# HIT family protein: a design review of the minibinder interface

The target is a HIT family protein from Gammaproteobacteria.

Target sequence: MPHCVVCAIASGQLEAHVVFENQHIVCFLDHMPINEGHVLLCPREHHADLTDLPDGLLAELMLAAKALANKLQGCLKCDGVSLLQNNGRFNELGHFHLHLFPRFQGDGFSWVSRGSRLASREALARVHDLLRNAGE

Starting binder: KKYEIGGYNAYVTEDDDGYPVFSLLIGSKQYMFDAKTMKLYKFSGEDKDFVELSEDEEDKDVDVKDLIEAMEEAVEEYEAEQ

Computed backbone of the complex, before any changes:
């Protein structure tokens, strides 16, 4: 069993502000929230990335995310809900965690990238062909 | 046993030699303090493992020196309870 704080939360060994849980899922508040109400939605089983999740568990997580997004909007009167999930080297917990956080007009959150620019038709065609031809 | 370190809830386990290992979640990142070596570690998605975070390094989410000091105090508290 790898050392994992999310596994410890799921087992009750590490205290967290749990707002939803069932047999397979635990969801708790992020204590460094992007906006008030920011939660982390996690499987109880230790899975690192999206592509490691059994299909059934993935479906359960997304259904829970739908319910949580509705709850956040109802309780916090936000203008929307954003979802983000990092995989690979960008997963800094090592345990799958789906961020859900309320959004408000003027809240200062934005996608920031070095060179977000309009892609050329040629660049798009190359990636389109690459992804279509990689097989199914 | 549950601990509070630097205002964050922490989880403690023991290594094979009986030394405590403290772990805590800050934001969406995890840190581990090994009382055997008195070193702080942070989980690295790149390495898929804990990597030492020395006190002279910068961290986006925590003051590394302050966190190490808080962990050292937690070790002393743990040892006094044994």

Every structure and outcome described here was computed by a model; none was measured in an experiment.

## Strand 2 and the turn beside Asp30

The first variant, L24V + T37D, was compared with the starting design, which served as the first parent. The pair was predicted to be beneficial, so both substitutions were carried forward. Binder residue 24 is on strand 2, where leucine only grazed the target's Val5, and the smaller valine did the same. Residue 37 is in a loop with no steady target contact before or after. The differences lay elsewhere: the binder's Gln30 side chain gained a hydrogen bond to the backbone of target His3 and a contact with Cys4, but gave up its contact with Leu93. These shifts do not clearly explain the gain, and the two substitutions were not separated.

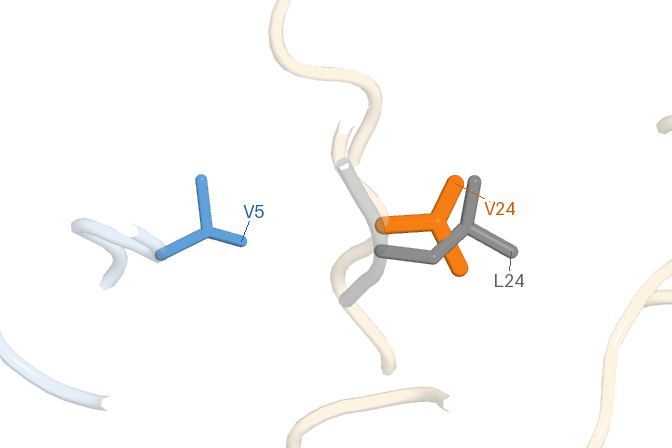
Close-up of L24V beside the target's Val5, with the old side chain in gray, the new one in orange and the target residue in blue. These views use one predicted model apiece and draw its polar contacts as dashes; the text goes by what most predictions agree on, which may be fewer bonds.

The next variant combined S28F + F50N, and was predicted to be strongly deleterious. The parent was kept. Ser28, in a loop after strand 2, had hydrogen-bonded to target Asp30, while Phe50, in another loop, had rested against target His3. The model could not place the variant reliably on the target, so its new contacts cannot be described. One plausible reason is that phenylalanine at 28 is bulky and its side chain cannot hydrogen-bond to Asp30, but the change at 50 could also have contributed.

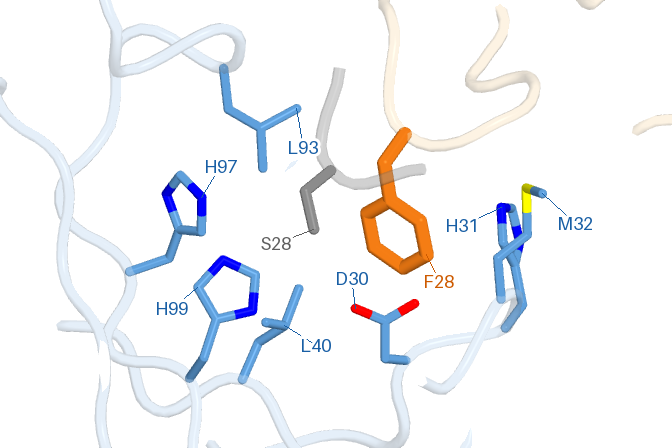
Close-up of S28F with the target's Asp30, His31, Met32, Leu40, Leu93, His97 and His99.

S28M + G45K came next, and the calculation strongly disfavored it, leaving the parent in place. Ser28 again started from its hydrogen bond to Asp30. Gly45, in the loop after strand 4, had lightly touched the target's Gly88, Arg89 and Asn91. Here too no trustworthy placement emerged. Lysine at 45 would bring positive charge near the target's Arg89, which may have been unfavorable, though methionine at 28 is an equally open explanation.

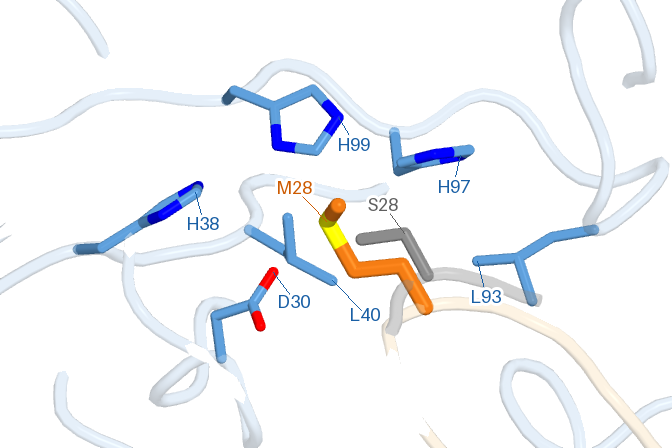
Close-up of S28M with the target's Asp30, His38, Leu40, Leu93, His97 and His99.

## Strand 3 along Val5 and Glu92

The variant K29R + Q30V changed two neighbors on strand 3. It was predicted to be strongly deleterious and was not adopted. In the parent, Lys29 lay against target Glu92 and formed a salt bridge with it, while the Gln30 side chain hydrogen-bonded to the backbone of His3, Val5 and Leu93. The variant had no dependable bound arrangement. Arginine keeps the positive charge, whereas valine has no polar side-chain group to replace glutamine's hydrogen bonds. That loss is a likely contributor, not a proven cause.

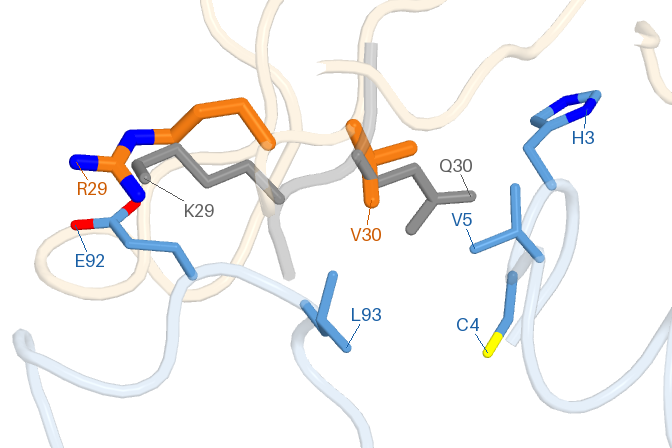
Close-up of Q30V and K29R with the target's His3, Cys4, Val5, Glu92 and Leu93.

S28R + Q30T was also predicted to be strongly deleterious, and the parent stood. This time the contacts could be read. Arg28 formed a salt bridge with target Asp30, hydrogen-bonded to the backbone of Met32 and packed against that residue. Thr30, however, kept only a contact with Val5 and lost glutamine's hydrogen bonds. Nearby, binder Leu25 lost its contacts with Phe28 and Leu93. The shorter threonine may have been unable to replace glutamine's reach, and the new salt bridge evidently did not make up for the combined losses.

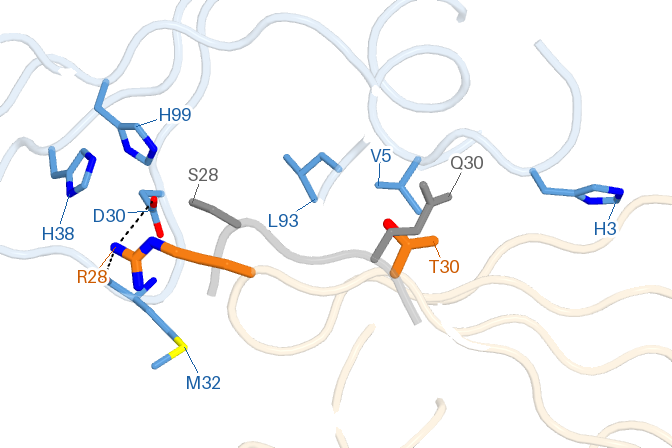
Close-up of S28R and Q30T with the target's His3, Val5, Asp30, Met32, His38, Leu93 and His99.

In K2E + K29H, one substitution fell in the loop near the binder's start and the other on strand 3. The variant was predicted to be deleterious, though less severely than the previous one, and was set aside. Lys2 had made a salt bridge with target Glu15. Glu2 still touched that residue and hydrogen-bonded to its backbone, but now placed like charges close together, a probable penalty. His29 stayed against Glu92 without the salt bridge that lysine had formed. Leu25 also lost Phe28, and Ser28 lost its hydrogen bond to Asp30.

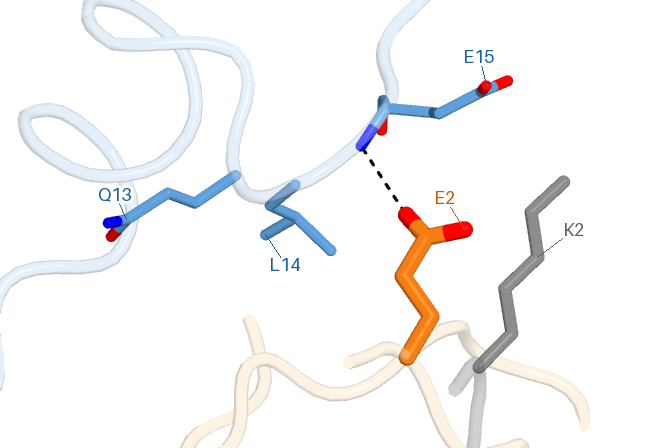
Close-up of K2E with the target's Gln13, Leu14 and Glu15.

I26L + K42W was disfavored by the calculation by a plain margin, so neither substitution was kept. On strand 2, Ile26 had grazed target His31 and Met32; Leu26 grazed only Met32. On strand 4, Lys42 had skimmed Glu92, whereas Trp42 packed against it. Binder Asn9 gained a hydrogen bond to Glu15, but Lys29 lost its salt bridge with Glu92. A large, uncharged tryptophan is a poor substitute for lysine beside an acidic residue, which may account for part of the result.

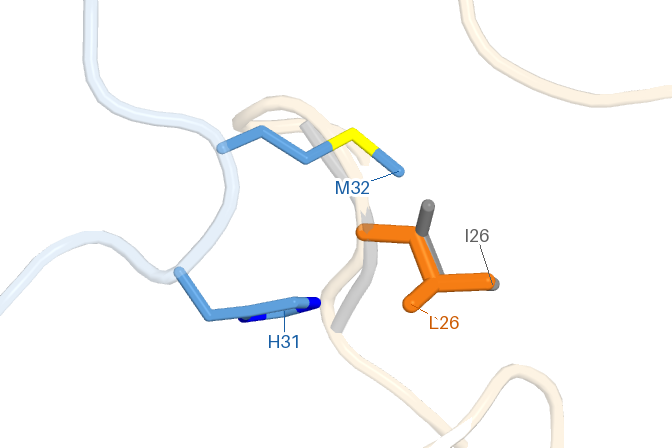
Close-up of I26L with the target's His31 and Met32.

## The loops around His3 and His31

G6M + F50K was predicted to be beneficial, and it became the new parent with both substitutions retained. Residue 6, in an early loop, had no steady target contact as either glycine or methionine. Phe50 had packed on target His3, but Lys50 touched nothing consistently. Binder Tyr11 and Thr13 now both packed on His3, and Thr13 also hydrogen-bonded to it. Against that, Lys29 lost its salt bridge with Glu92 while still touching it, Gln30 lost its bond to the Leu93 backbone, and Met32 left His3. The new cover over His3 may have made Phe50 dispensable, but the share owed to G6M is unknown.

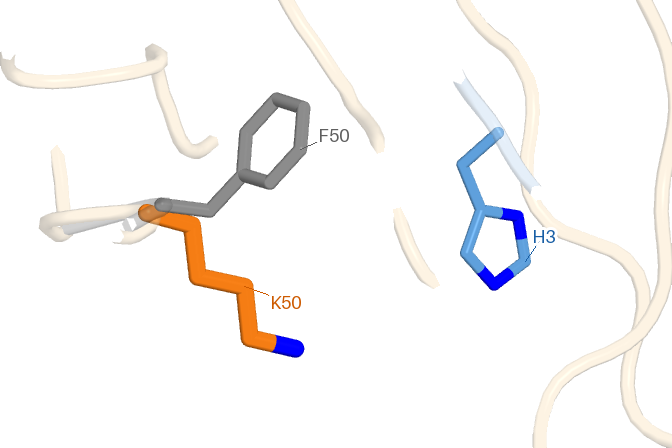
Close-up of F50K with the target's His3.

Y8Q + S28N was then predicted to be deleterious, and the parent did not change. Tyr8, in a loop, had packed on target His31. Gln8 kept that contact and added a hydrogen bond. Asn28 preserved serine's hydrogen bond to Asp30. Tyr11 gained Cys4 and Val5 but lost its hydrogen bond to Gln13. With both local contacts preserved, the contact list offers no firm explanation; loss of tyrosine's aromatic surface at 8 is one possibility.

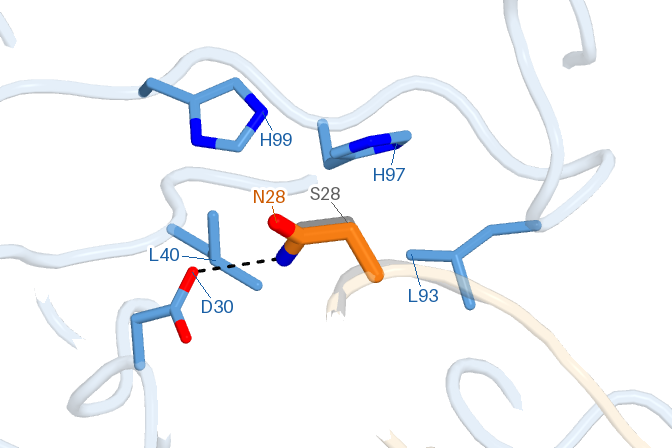
Close-up of S28N with the target's Asp30, Leu40, Leu93, His97 and His99.

## The edges at Glu15, Gln13 and Arg89

The variant K2R + G45Y was predicted to be strongly deleterious and was not carried forward. Arg2 preserved the salt bridge with target Glu15, though not lysine's packing. Gly45 had only brushed Gly88, Arg89 and Asn91, while Tyr45 packed on Asp49, Gly88 and Arg89 and hydrogen-bonded to Asp49. More contact therefore did not mean a better prediction. Tyrosine's bulk may not have suited a place occupied by glycine, although K2R was changed at the same time.

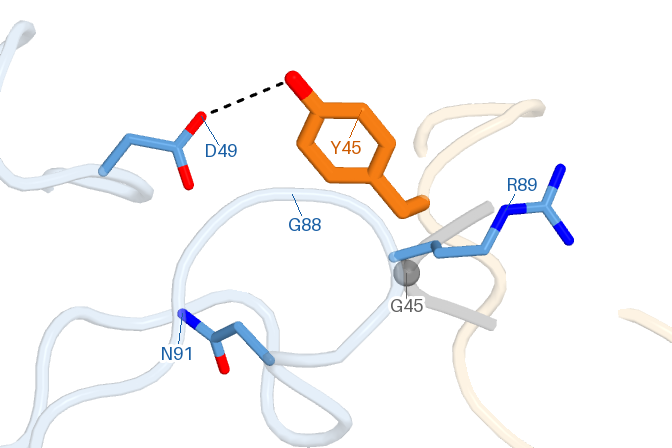
Close-up of G45Y with the target's Asp49, Gly88, Arg89 and Asn91.

Y8R + Y11W was strongly disfavored by the calculation, and the parent remained. Arg8 lost tyrosine's contact with target His31. On strand 1, Tyr11 had packed on His3, Ala8, Gln13 and Leu14 and hydrogen-bonded to Gln13. Trp11 touched Val5, Ala8, Gln13 and Leu14, without His3 or the side-chain hydrogen bond. The whole binder also shifted on the target, and Leu25 lost Phe28 and Leu93 while Lys29 lost Glu92. Tryptophan is larger than tyrosine and lacks its hydroxyl, so a poorer fit is plausible, but the pair cannot be untangled.

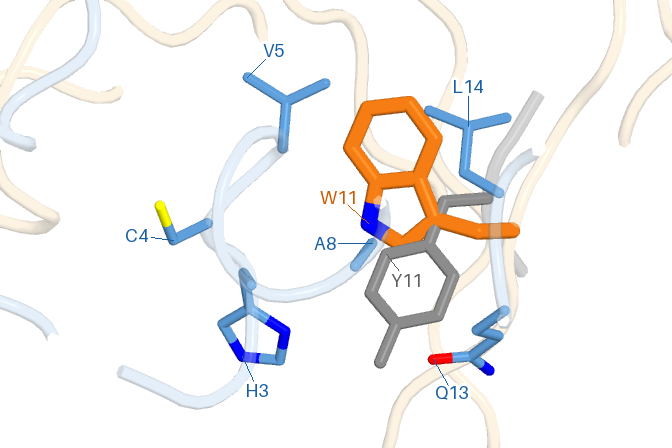
Close-up of Y11W with the target's His3, Cys4, Val5, Ala8, Gln13 and Leu14.

N9K + I26L was predicted to be neutral, and the parent was left as it was. Asn9, in the loop before strand 1, had lightly touched target Leu14 and Glu15; Lys9 settled against Glu15. Leu26, like isoleucine, only grazed Met32. Opposite charges at Lys9 and Glu15 should be compatible, yet no salt bridge appeared, and the added contact brought no predicted advantage.

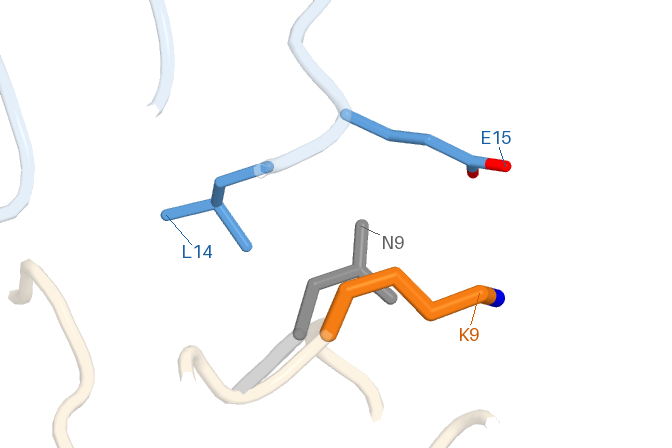
Close-up of N9K with the target's Leu14 and Glu15.

## From strand 3 to the helix

K29M + K48E was predicted to be strongly deleterious, and both substitutions were dropped. Met29 still packed on target Glu92, but without lysine's positive charge. In a loop, Lys48 had formed a salt bridge with Asp49, and Glu48 had no steady contact. Gln30 regained a hydrogen bond to the Leu93 backbone, and Ser23 made one to the His3 backbone, while Tyr11 lost Leu14, Thr13 lost its packing on His3 and Leu25 lost Phe28. Removing positive charge opposite two acidic target residues is a reasonable explanation for the pair as a whole.

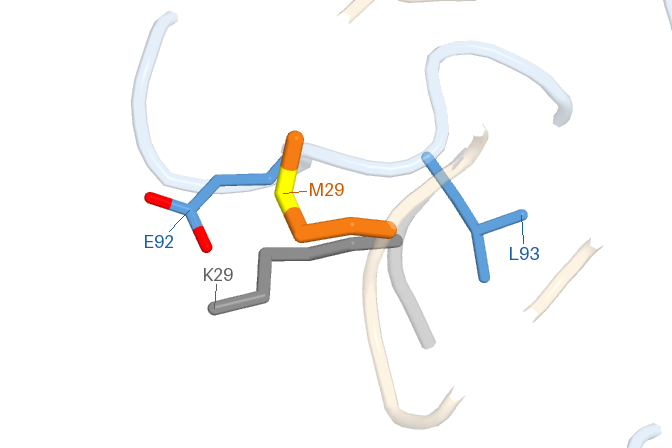
Close-up of K29M with the target's Glu92 and Leu93.

D66E + E72K placed both substitutions on the helix. The variant was predicted to be beneficial, and it became the new parent. Neither position had a steady target contact before or after. D66E kept a negative charge, while E72K reversed one. At the interface, Tyr11 gained Cys4, Gln30 regained Leu93 and Met32 regained His3, whereas Phe43 lost Gly94 and Glu46 lost both its packing and its salt bridge with Arg89. This mixture does not explain the improvement.

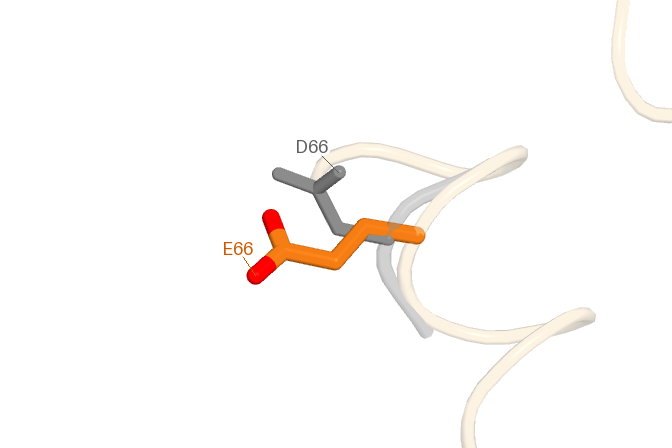
Close-up of D66E on the helix, where no target residue is close enough to be drawn.

A10K + K29E was predicted to be strongly deleterious, so the parent was retained. Ala10, in the loop leading into strand 1, had grazed target Leu14, and Lys29 had packed on Glu92. No credible bound arrangement was found for the variant. Glutamate at 29 would set negative charge against negative Glu92, a likely source of repulsion, though A10K may also have mattered.

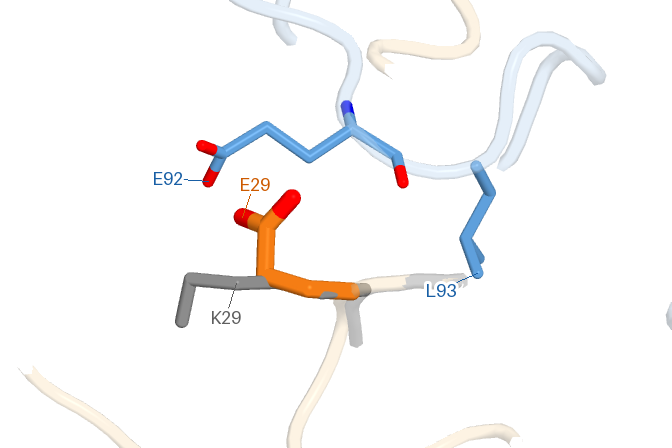
Close-up of K29E with the target's Glu92 and Leu93, the variant being laid onto the parent's pose.

## Lys29, Glu46 and the surface near target His46

K29L + E46N was strongly disfavored by the calculation and was not adopted. Leu29 still packed on target Glu92. In its loop, Glu46 had hydrogen-bonded to target His46 and packed on Ala48, but Asn46 held neither contact. Gln30 lost its backbone-to-backbone hydrogen bond with Glu92 and its contact with Leu93, and Lys42 lost its salt bridge with Glu92. Phe43 moved onto His3 and Cys4. Leucine's lack of charge beside Glu92 may have hurt, alongside the loss at 46.

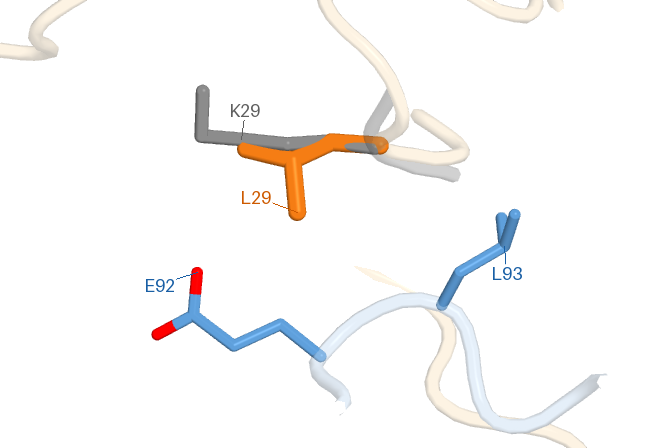
Close-up of K29L with the target's Glu92 and Leu93.

Y11W + E46D was also predicted to be strongly deleterious, and the parent survived. Trp11 gained target Val5 and kept Cys4, Ala8, Gln13 and Leu14, but lost His3. Asp46 kept glutamate's charge but had no steady target contact. Its shorter side chain may have failed to reach His46 and Ala48. Tyr8 lost His31, and Leu25 lost Val5 and Phe28, so the disturbance extended beyond the two substituted positions.

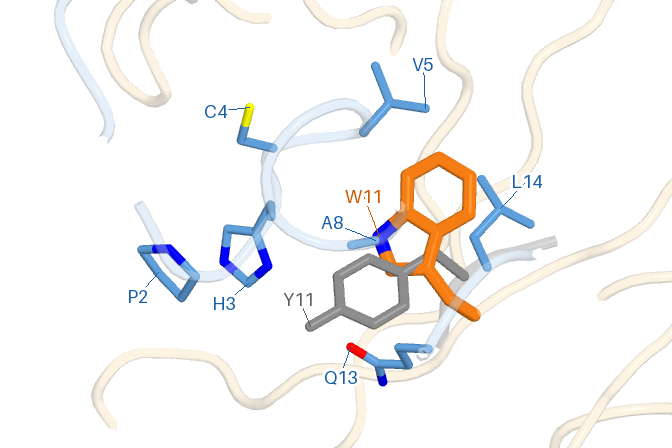
Close-up of Y11W with the target's Pro2, His3, Cys4, Val5, Ala8, Gln13 and Leu14.

Q30E + E46S was predicted to be strongly deleterious, and neither substitution was kept. Glu30 preserved the side-chain hydrogen bond to the Val5 backbone and the backbone pairing with Glu92, but lost the bond to the His3 backbone and the contact with Leu93. Ser46 lost both target His46 and Ala48. Ser23 gained a hydrogen bond and packing at His3. A negative charge at 30, close to Glu92, may have been unfavorable, but the loss at 46 is a competing explanation.

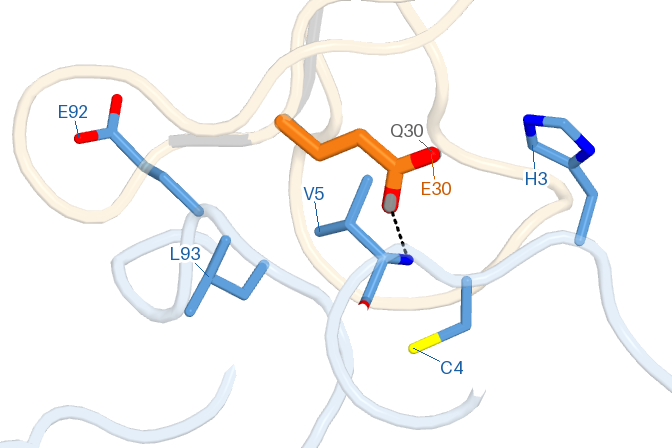
Close-up of Q30E with the target's His3, Cys4, Val5, Glu92 and Leu93.

In K2M + K29R, the calculation again found a strongly deleterious pair, and the parent was unchanged. Met2 packed on target Glu15, which Lys2 had only grazed, and Arg29 kept its contact with Glu92. Phe43 gained Gly94 and Glu46 gained Arg89, while Met32 lost His3 and Ser44 lost its side-chain hydrogen bond to the Arg89 backbone. Arginine retains lysine's charge, so charge alone cannot explain the result. Its different size and shape may matter, but the contacts do not settle it.

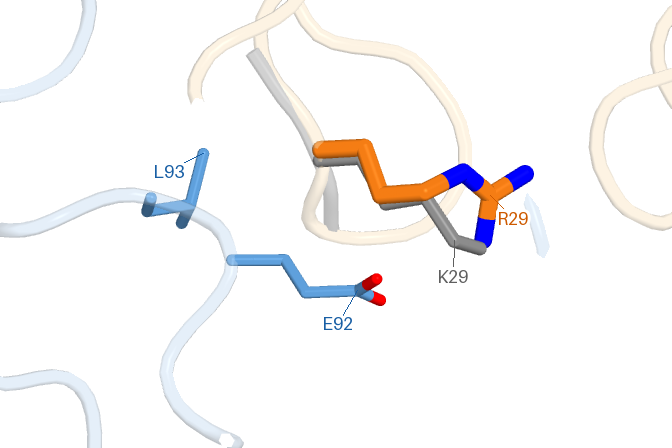
Close-up of K29R with the target's Glu92 and Leu93.

The best design overall was therefore the parent created by D66E + E72K. It also carries L24V, T37D, G6M and F50K, and was strongly favored by the calculation over the starting design.

Final binder: KKYEIMGYNAYVTEDDDGYPVFSVLIGSKQYMFDAKDMKLYKFSGEDKDKVELSEDEEDKDVDVKELIEAMKEAVEEYEAEQ

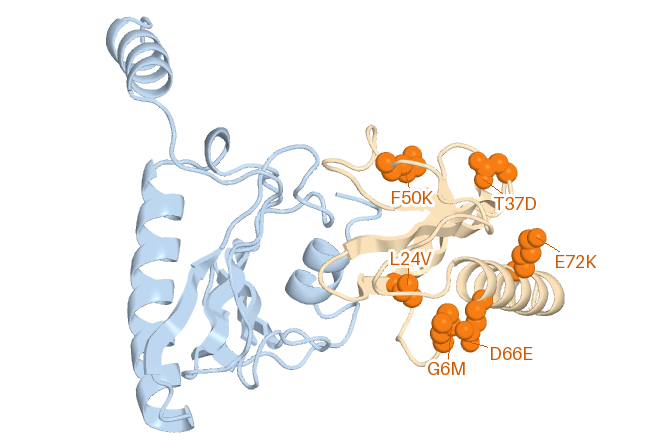
The whole final complex, with the target in pale blue, the binder in pale orange and the side chains that differ from the start shown as orange spheres.

## What this target wants from a binder

The predictions favor a binder whose strands cover the target's His3, Val5 and Leu93, with loops reaching His31, Asp30 and His46. At 11, they favor tyrosine, which spans His3 to Leu14; tryptophan fell short in both pairs that contained it. Leu25 supplies a greasy contact with Val5, Phe28 and Leu93, but was never substituted.

Position 30 calls for a neutral polar side chain long enough to hydrogen-bond to the target's backbone. Glutamine did this, while valine, threonine and glutamate all appeared in strongly disfavored pairs. At 29, lysine beside Glu92 is the safest choice: arginine, histidine, methionine, leucine and glutamate all came in losing pairs. Positive charge seems useful there but not sufficient, and the salt bridge itself was not essential, since a favored variant lost it.

At 28, the predictions favor small, polar serine by Asp30. Phenylalanine, methionine and arginine accompanied large losses, and asparagine a lesser one despite keeping the hydrogen bond. Glutamate at 46 suits His46 and Ala48; asparagine, aspartate and serine all lost those contacts. Glycine at 45 and tyrosine at 8 also look worth keeping. Near Glu15, a negative charge at 2 is best avoided. Because all these tests were paired, no single position can be blamed with certainty.

Finally, contact with the target is not the whole story. Lysine at 50 was tolerated in a favored pair even though it gave up His3, and changes on the distant helix accompanied a predicted gain that the contacts leave unexplained. The predictions favor preserving the central strands and testing single substitutions around them.